User: The target is an AraC-type arabinose-binding/dimerisation domain-containing protein from bacteria.

Target sequence: MPVVQHINDETRPDGCTATAAGSFGVSTDAGRFDCHFHDYAEYWLIHQGKAKVMSEGQHYYVQPGDIVCTKAGDEHDVVEVYEDLEAFYLEEGGPPDARRGHLHLSEEKAAGHPVPALPVPDDFPQR

Starting minibinder: GNQHVELTPEQAQELIDRIVEIAQQFLRDAEDADDEEYERRFEEYIDRLVELFEDFFRRHGRFDPNPP

Predicted structure:
Amino acid sequence: MPVVQHINDETRPDGCTATAAGSFGVSTDAGRFDCHFHDYAEYWLIHQGKAKVMSEGQHYYVQPGDIVCTKAGDEHDVVEVYEDLEAFYLEEGGPPDARRGHLHLSEEKAAGHPVPALPVPDDFPQR
Amino acid sequence: GNQHVELTPEQAQELIDRIVEIAQQFLRDAEDADDEEYERRFEEYIDRLVELFEDFFRRHGRFDPNPP
Repeated sequence: MPVVQHINDETRPDGCTATAAGSFGVSTDAGRFDCHFHDYAEYWLIHQGKAKVMSEGQHYYVQPGDIVCTKAGDEHDVVEVYEDLEAFYLEEGGPPDARRGHLHLSEEKAAGHPVPALPVPDDFPQR
Repeated sequence: GNQHVELTPEQAQELIDRIVEIAQQFLRDAEDADDEEYERRFEEYIDRLVELFEDFFRRHGRFDPNPP
């Protein structure tokens, strides 16, 4: 899992490349999500809850402090939710004048899906 | 939930700098922490991130029904 390391005034990278920031959540009460991709990179900073996500075809358990990193063209999804999920996001390299939203490989994915609410699995990482 | 901000270059730099600052403070606070203290410091870190983003969204955000 990528870790953002130290940045200070003397070592600050040339120009910040982030183009948007926001928030989203998936409730354990009838949450929905759509498996999608973007034509830009995106990072989810998980700050509340527990879930299983998919990114780049791999599944990950996530909890506060985790960052989900997706490159342009990589599908991502929330596949199961165990505790109400809340995340902030950052986007990088998107169009300067518009957010293009979700791109889908099929109409079925575009319709979205319920996110099953289940008990925290026995193999969920303990911190 | 479901906030979105199109960032100016200045806003992006400020937000990233503040995230890094908060993360660096956590790393310092947790350096030699036992499990109980580490957990407290981690919760403080998450709280500071939430405060940063929520304040930012209050000033600049809009509702976006299409989550990322």

Model: Every structure and verdict here comes from computation, and no affinity is measured.

User: Does the Leu15Trp/Phe57Glu variant lose predicted affinity for the target?

Model: Yes, it loses affinity in the prediction, and its placement is uncertain. The binder's Leu15, in helix 1, only grazes target Ala21 and Leu90, while Phe57, in helix 2, rests against target Gly22, Ser23 and Phe88. Added bulk or a charge on this largely nonpolar surface could be responsible.

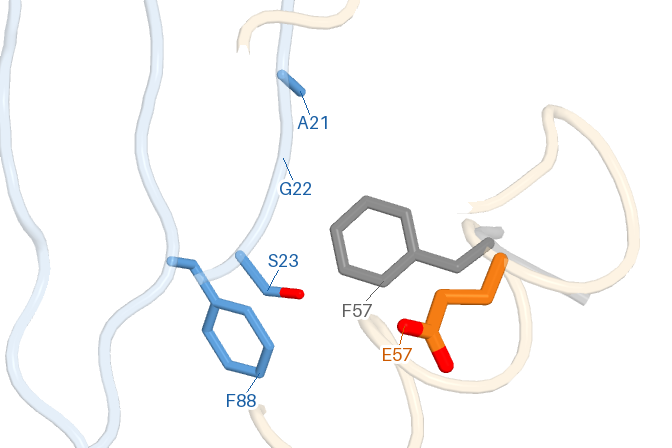
Phe57Glu is overlaid on the earlier pose near target Ala21, Gly22, Ser23 and Phe88, with the old side chain gray, the new orange and target residues blue. Throughout, dashed lines are the polar contacts of just the one model drawn; the text goes by what most predictions agree on, which may be fewer bonds.

User: How would predicted binding shift if the binder took on Gln3Tyr/Gln24Ala?

Model: It would probably not shift, so the starting design remains the incumbent. Gln3, in the binder's strand, pairs backbones with target Ser23, and Gln24, in helix 1, skims target His6 and Ile7. The variant's pose is too uncertain to say what replaces those contacts.

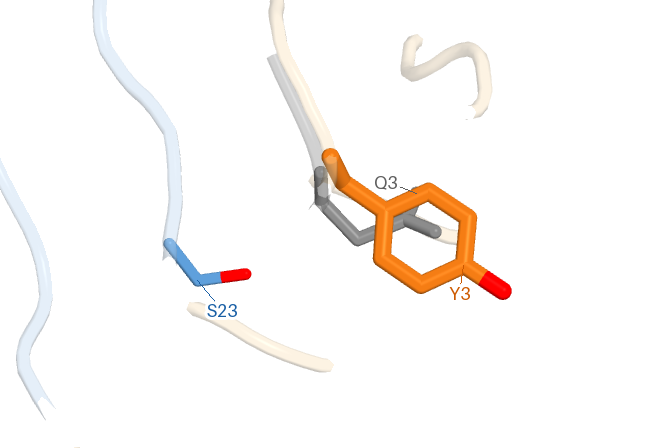
Gln3Tyr is shown beside target Ser23.

User: Is the Leu15Tyr variant's modelled binding stronger or weaker?

Model: Weaker, with no reliable pose. Both aromatic replacements tried here appear in losing variants, which suggests limited room near target Ala21 and Leu90.

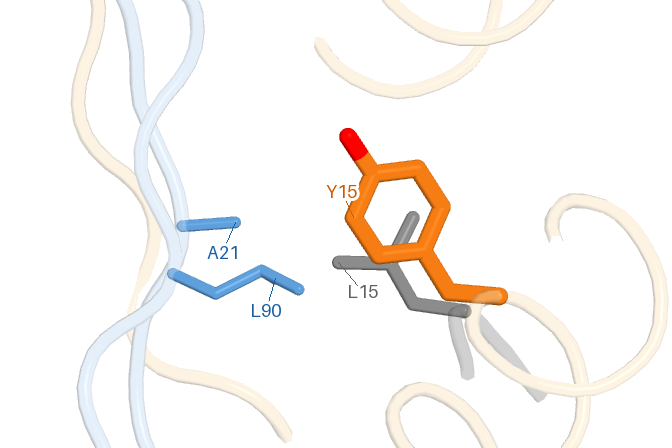
Leu15Tyr is shown with target Ala21 and Leu90.

User: After Glu6Asp, is the binder expected to bind more or less avidly?

Model: More avidly, it seems, making this the incumbent. The shorter strand residue keeps its charge and its light contact with target Thr19, Ala20 and Arg99, and no longer reaches Ala98. That small difference does not explain the gain.

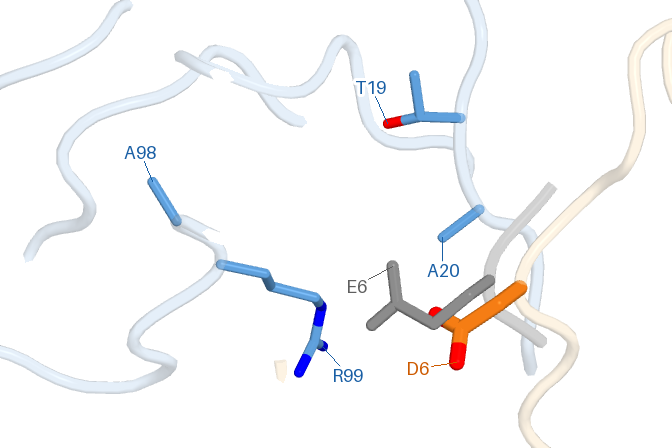
Glu6Asp is shown among target Thr19, Ala20, Ala98 and Arg99.

User: Is Gln3Tyr alone likely to strengthen the incumbent's binding?

Model: No, it probably weakens it, and the pose is unresolved. Gln3 hydrogen-bonds to target Ser23 and Tyr89, and a ring may fit that stretch poorly. The earlier neutral variant had Ala24 and lacked Asp6, so any cost may depend on context.

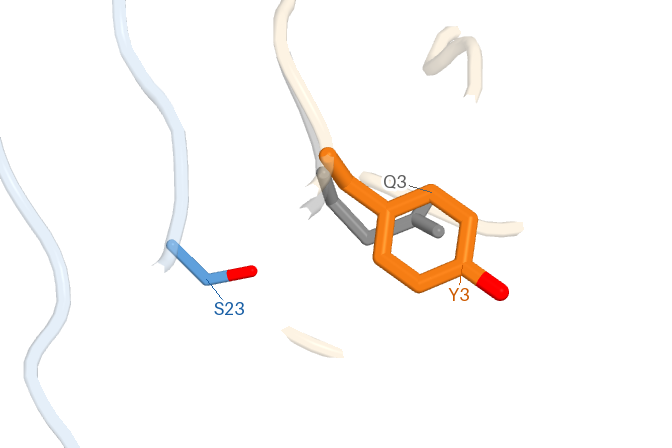
Gln3Tyr is drawn with target Ser23.

User: Would Gln13Asp count as affinity-maturing in the predictions?

Model: No, predicted affinity stays flat, and Gln13 stays. Neither side chain at this helix 1 position keeps a steady hold on the target, which may be why the charge matters little.

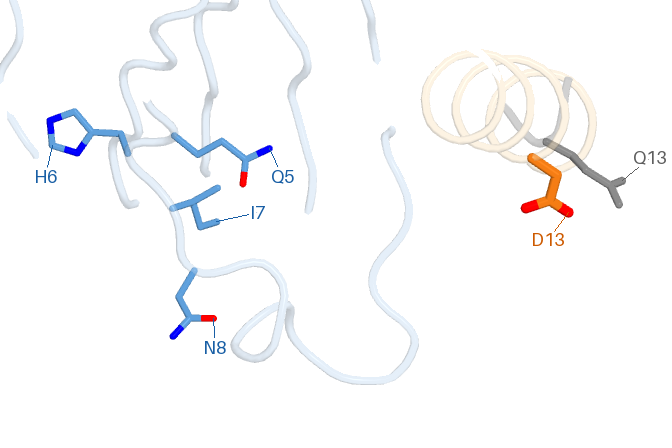
Gln13Asp is shown with target Gln5, His6, Ile7 and Asn8.

User: Does the Phe42Tyr variant lose computed affinity?

Model: Yes, computed affinity falls. Phe42, in helix 2, lies against target Pro64, Gly65 and Arg127. Tyrosine gains hydrogen bonds to the Pro64 and Gly65 backbone but loses the Pro64 packing. Those bonds may not repay the cost of taking a hydroxyl out of water.

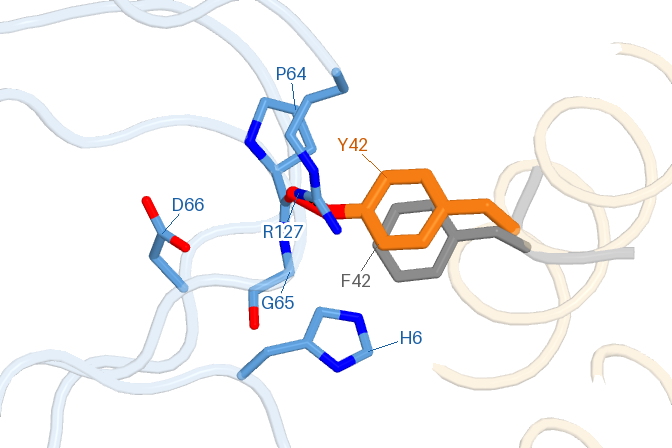
Phe42Tyr is shown near target Pro64, Gly65 and Arg127.

User: How would modelled binding shift with Ile46Leu?

Model: It would probably hold level, and the incumbent stands. Ile46, in helix 2, presses against target His47, whereas leucine just brushes Pro64 and Gly65. The site seems to tolerate either hydrophobic shape.

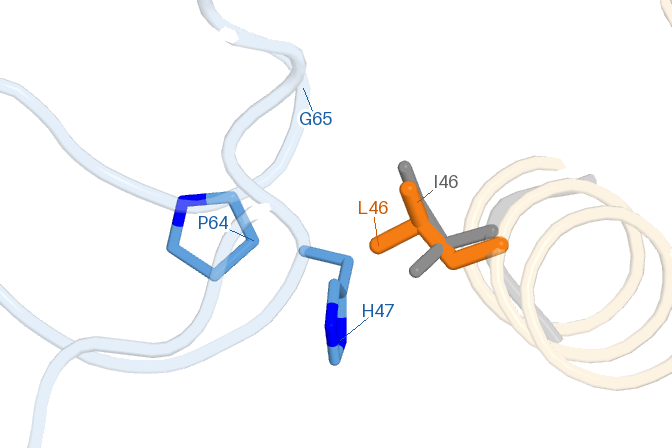
Ile46Leu is shown with target His47, Pro64 and Gly65.

User: Stronger or weaker: which word fits the prediction for Asn2Asp?

Model: Weaker. Asn2 pairs its backbone with target Ser23, while aspartate sits loosely by Ser23, Phe24 and Gly25. The binder's Gly1 picks up a bond to Ser23, but its Pro68 loses one to target His36. The charge may loosen the end of the paired strand.

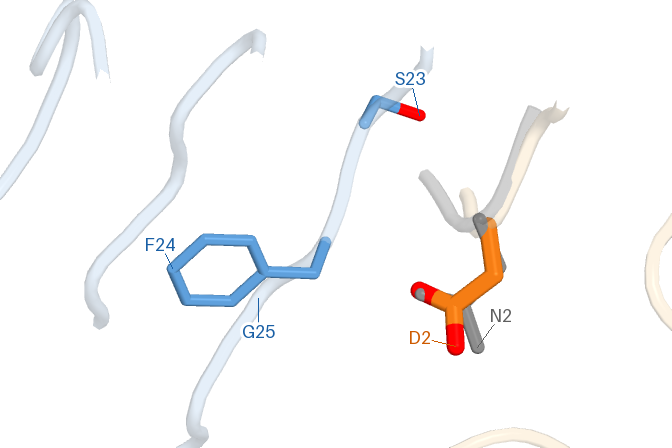
Asn2Asp is shown beside target Ser23, Phe24 and Gly25.

User: After Ile16Val, is predicted binding more or less avid?

Model: More avid, it seems, and Val16 joins Asp6 in the incumbent. Ile16, in helix 1, only grazes target Ile7, whereas valine nestles against target Cys16. Being one carbon smaller may let it seat better by that loop.

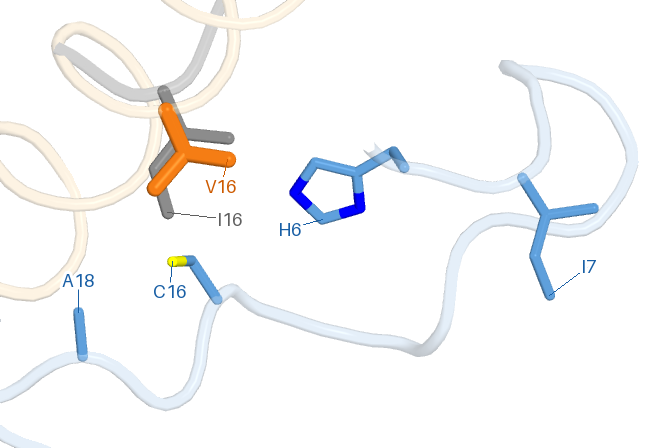
Ile16Val is shown with target His6, Ile7, Cys16 and Ala18.

User: Is Ala12Gly likely to strengthen binding?

Model: No, it probably weakens it. Ala12, in helix 1, sits against target Ala18, while glycine only skims Thr17 and Ala18. Despite small gains elsewhere, the binder's Asn2 loses its bonds to target Ser23 and its Leu7 loses packing with Ala21. The methyl group plausibly steadies both helix and interface.

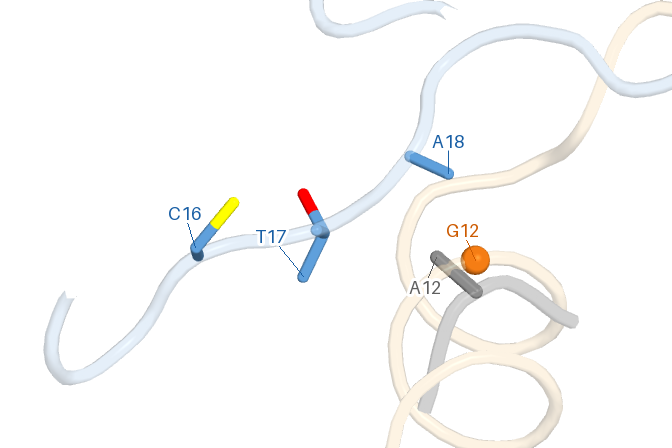
Ala12Gly is shown near target Cys16, Thr17 and Ala18.

User: Would Ile19Thr be considered affinity-maturing in the model?

Model: No, it sharply erodes predicted affinity and leaves no dependable pose. Ile19, in helix 1, has only slight contact with target Leu90, too little to explain this. A polar residue may disturb the binder's own hydrophobic core.

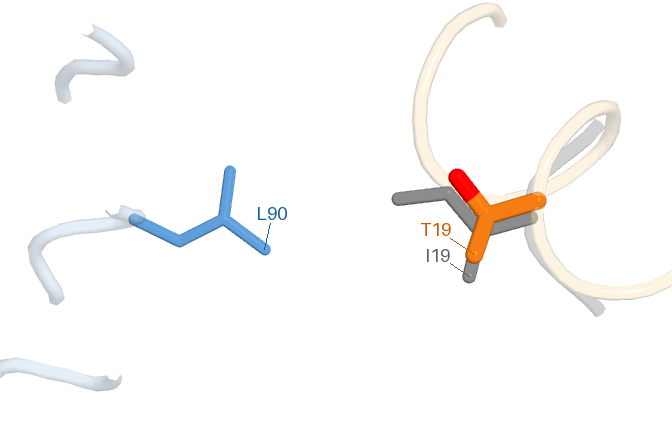
Ile19Thr is shown with target Leu90.

User: Does the Leu7Phe/Leu49Asn variant lose predicted affinity?

Model: Yes, a great deal in the prediction, and its position is unclear. Leu7, in the loop after the binder's strand, lies along target Ala18 through Ala21 and pairs backbones with Thr19. Leu49, in helix 2, lightly meets target Phe88. Either mutation could be to blame.

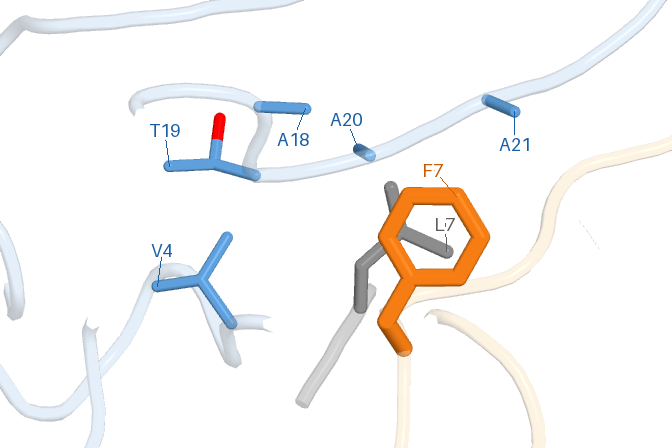
Leu7Phe is shown with target Val4, Ala18, Thr19, Ala20 and Ala21.

User: How would computed binding shift with Leu7Phe alone?

Model: It would likely weaken greatly, again without a trustworthy pose. Phenylalanine is enough for a large loss, perhaps because its rigid ring cannot fit where leucine meets target Ala18 through Ala21. The effect of Leu49Asn remains unknown.

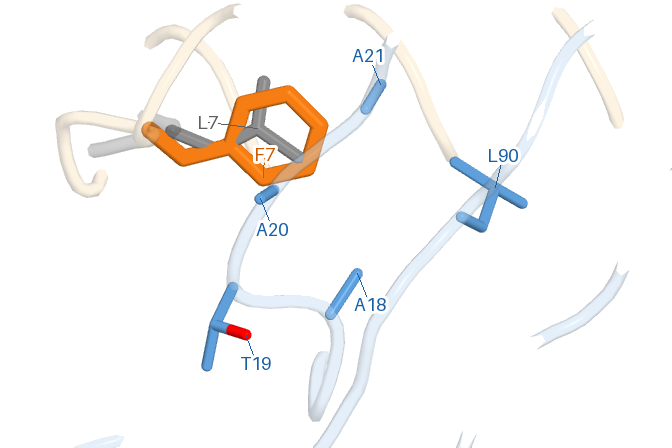
Leu7Phe is shown with target Ala18 through Ala21 and Leu90.

User: Is the Leu15Gly variant predicted to bind more strongly or more weakly?

Model: Far more weakly, with uncertain placement. Glycine removes the side chain near target Ala21 and Leu90 and tends to destabilize helices. Since the aromatic variants also lose, a medium-sized hydrophobe seems to suit this position.

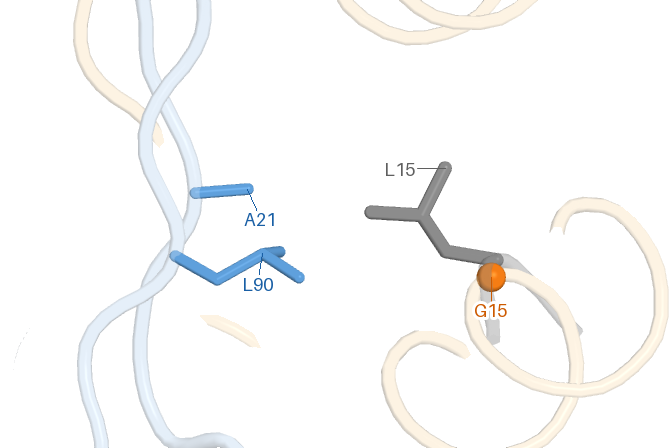
Leu15Gly is overlaid on the earlier pose near target Ala21 and Leu90.

User: After Pro68Tyr, is the binder expected to bind more or less avidly?

Model: Less avidly, it seems. The terminal Pro68 tucks against target Phe24, Glu42, Trp44 and Tyr89, and its backbone bonds to His36. Tyrosine keeps only Tyr89, and the binder's Pro67 loses packing with target Phe33 and His102. Proline's compact ring probably seats the tail better.

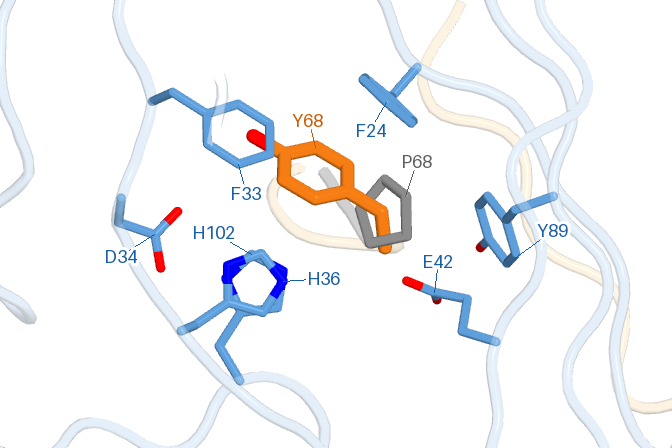
Pro68Tyr is shown among target Phe24, Phe33, His36, Glu42, Tyr89 and His102.

User: Is Asp17Thr/Phe42Leu likely to strengthen binding?

Model: Yes, likely, and both mutations enter the incumbent. Position 17, in helix 1, has no stable target contact before or after. Leu42 keeps target Arg127 but gives up Pro64 and Gly65. The binder's Leu49 now settles against target Leu45 and Phe88, though the tail loses some packing. Helix 2 may seat better, but neither mutation can be credited separately.

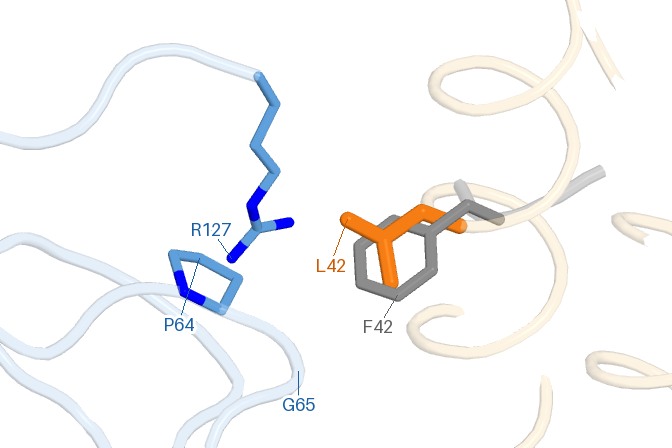
Phe42Leu is shown with target Pro64, Gly65 and Arg127.

User: Which design is best overall, and what does this target want?

Model: The Glu6Asp/Ile16Val/Asp17Thr/Phe42Leu design has a confidently modelled interface and far better predicted binding than the start.

Its sequence: GNQHVDLTPEQAQELVTRIVEIAQQFLRDAEDADDEEYERRLEEYIDRLVELFEDFFRRHGRFDPNPP

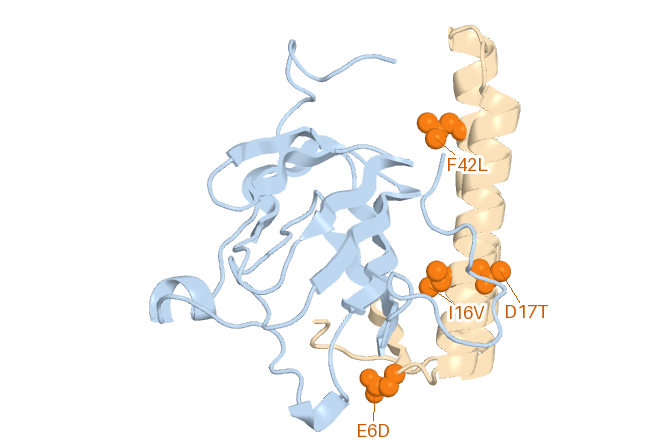
The whole final complex shows the target in pale blue, the binder in pale orange and the mutated side chains as orange spheres.

The predictions favor a binder whose Asn2, Gln3, Val5 and Leu7 pair backbones with target Ser23, Ala21 and Thr19, with His4 bonding to target Tyr89 and aspartate at position 6. They prefer compact hydrophobes nearby: binder Leu7 and Ala12 by target Ala18, Val16 by target Cys16, and Leu15 and Ile19 in helix 1.

In helix 2, the favored design sets Leu42 against target Arg127 and covers target Leu45, His47 and Phe88 with nonpolar Ile46, Leu49, Val50, Phe53 and Phe57, with leucine also tolerated at 46. The tail's Pro67 and Pro68 bond through their backbones to target His102.

The predictions disfavor aromatic replacements at binder positions 7, 15 and 68, tyrosine at 42 and possibly 3, glycine at 12 or 15, aspartate at 2 and threonine at 19.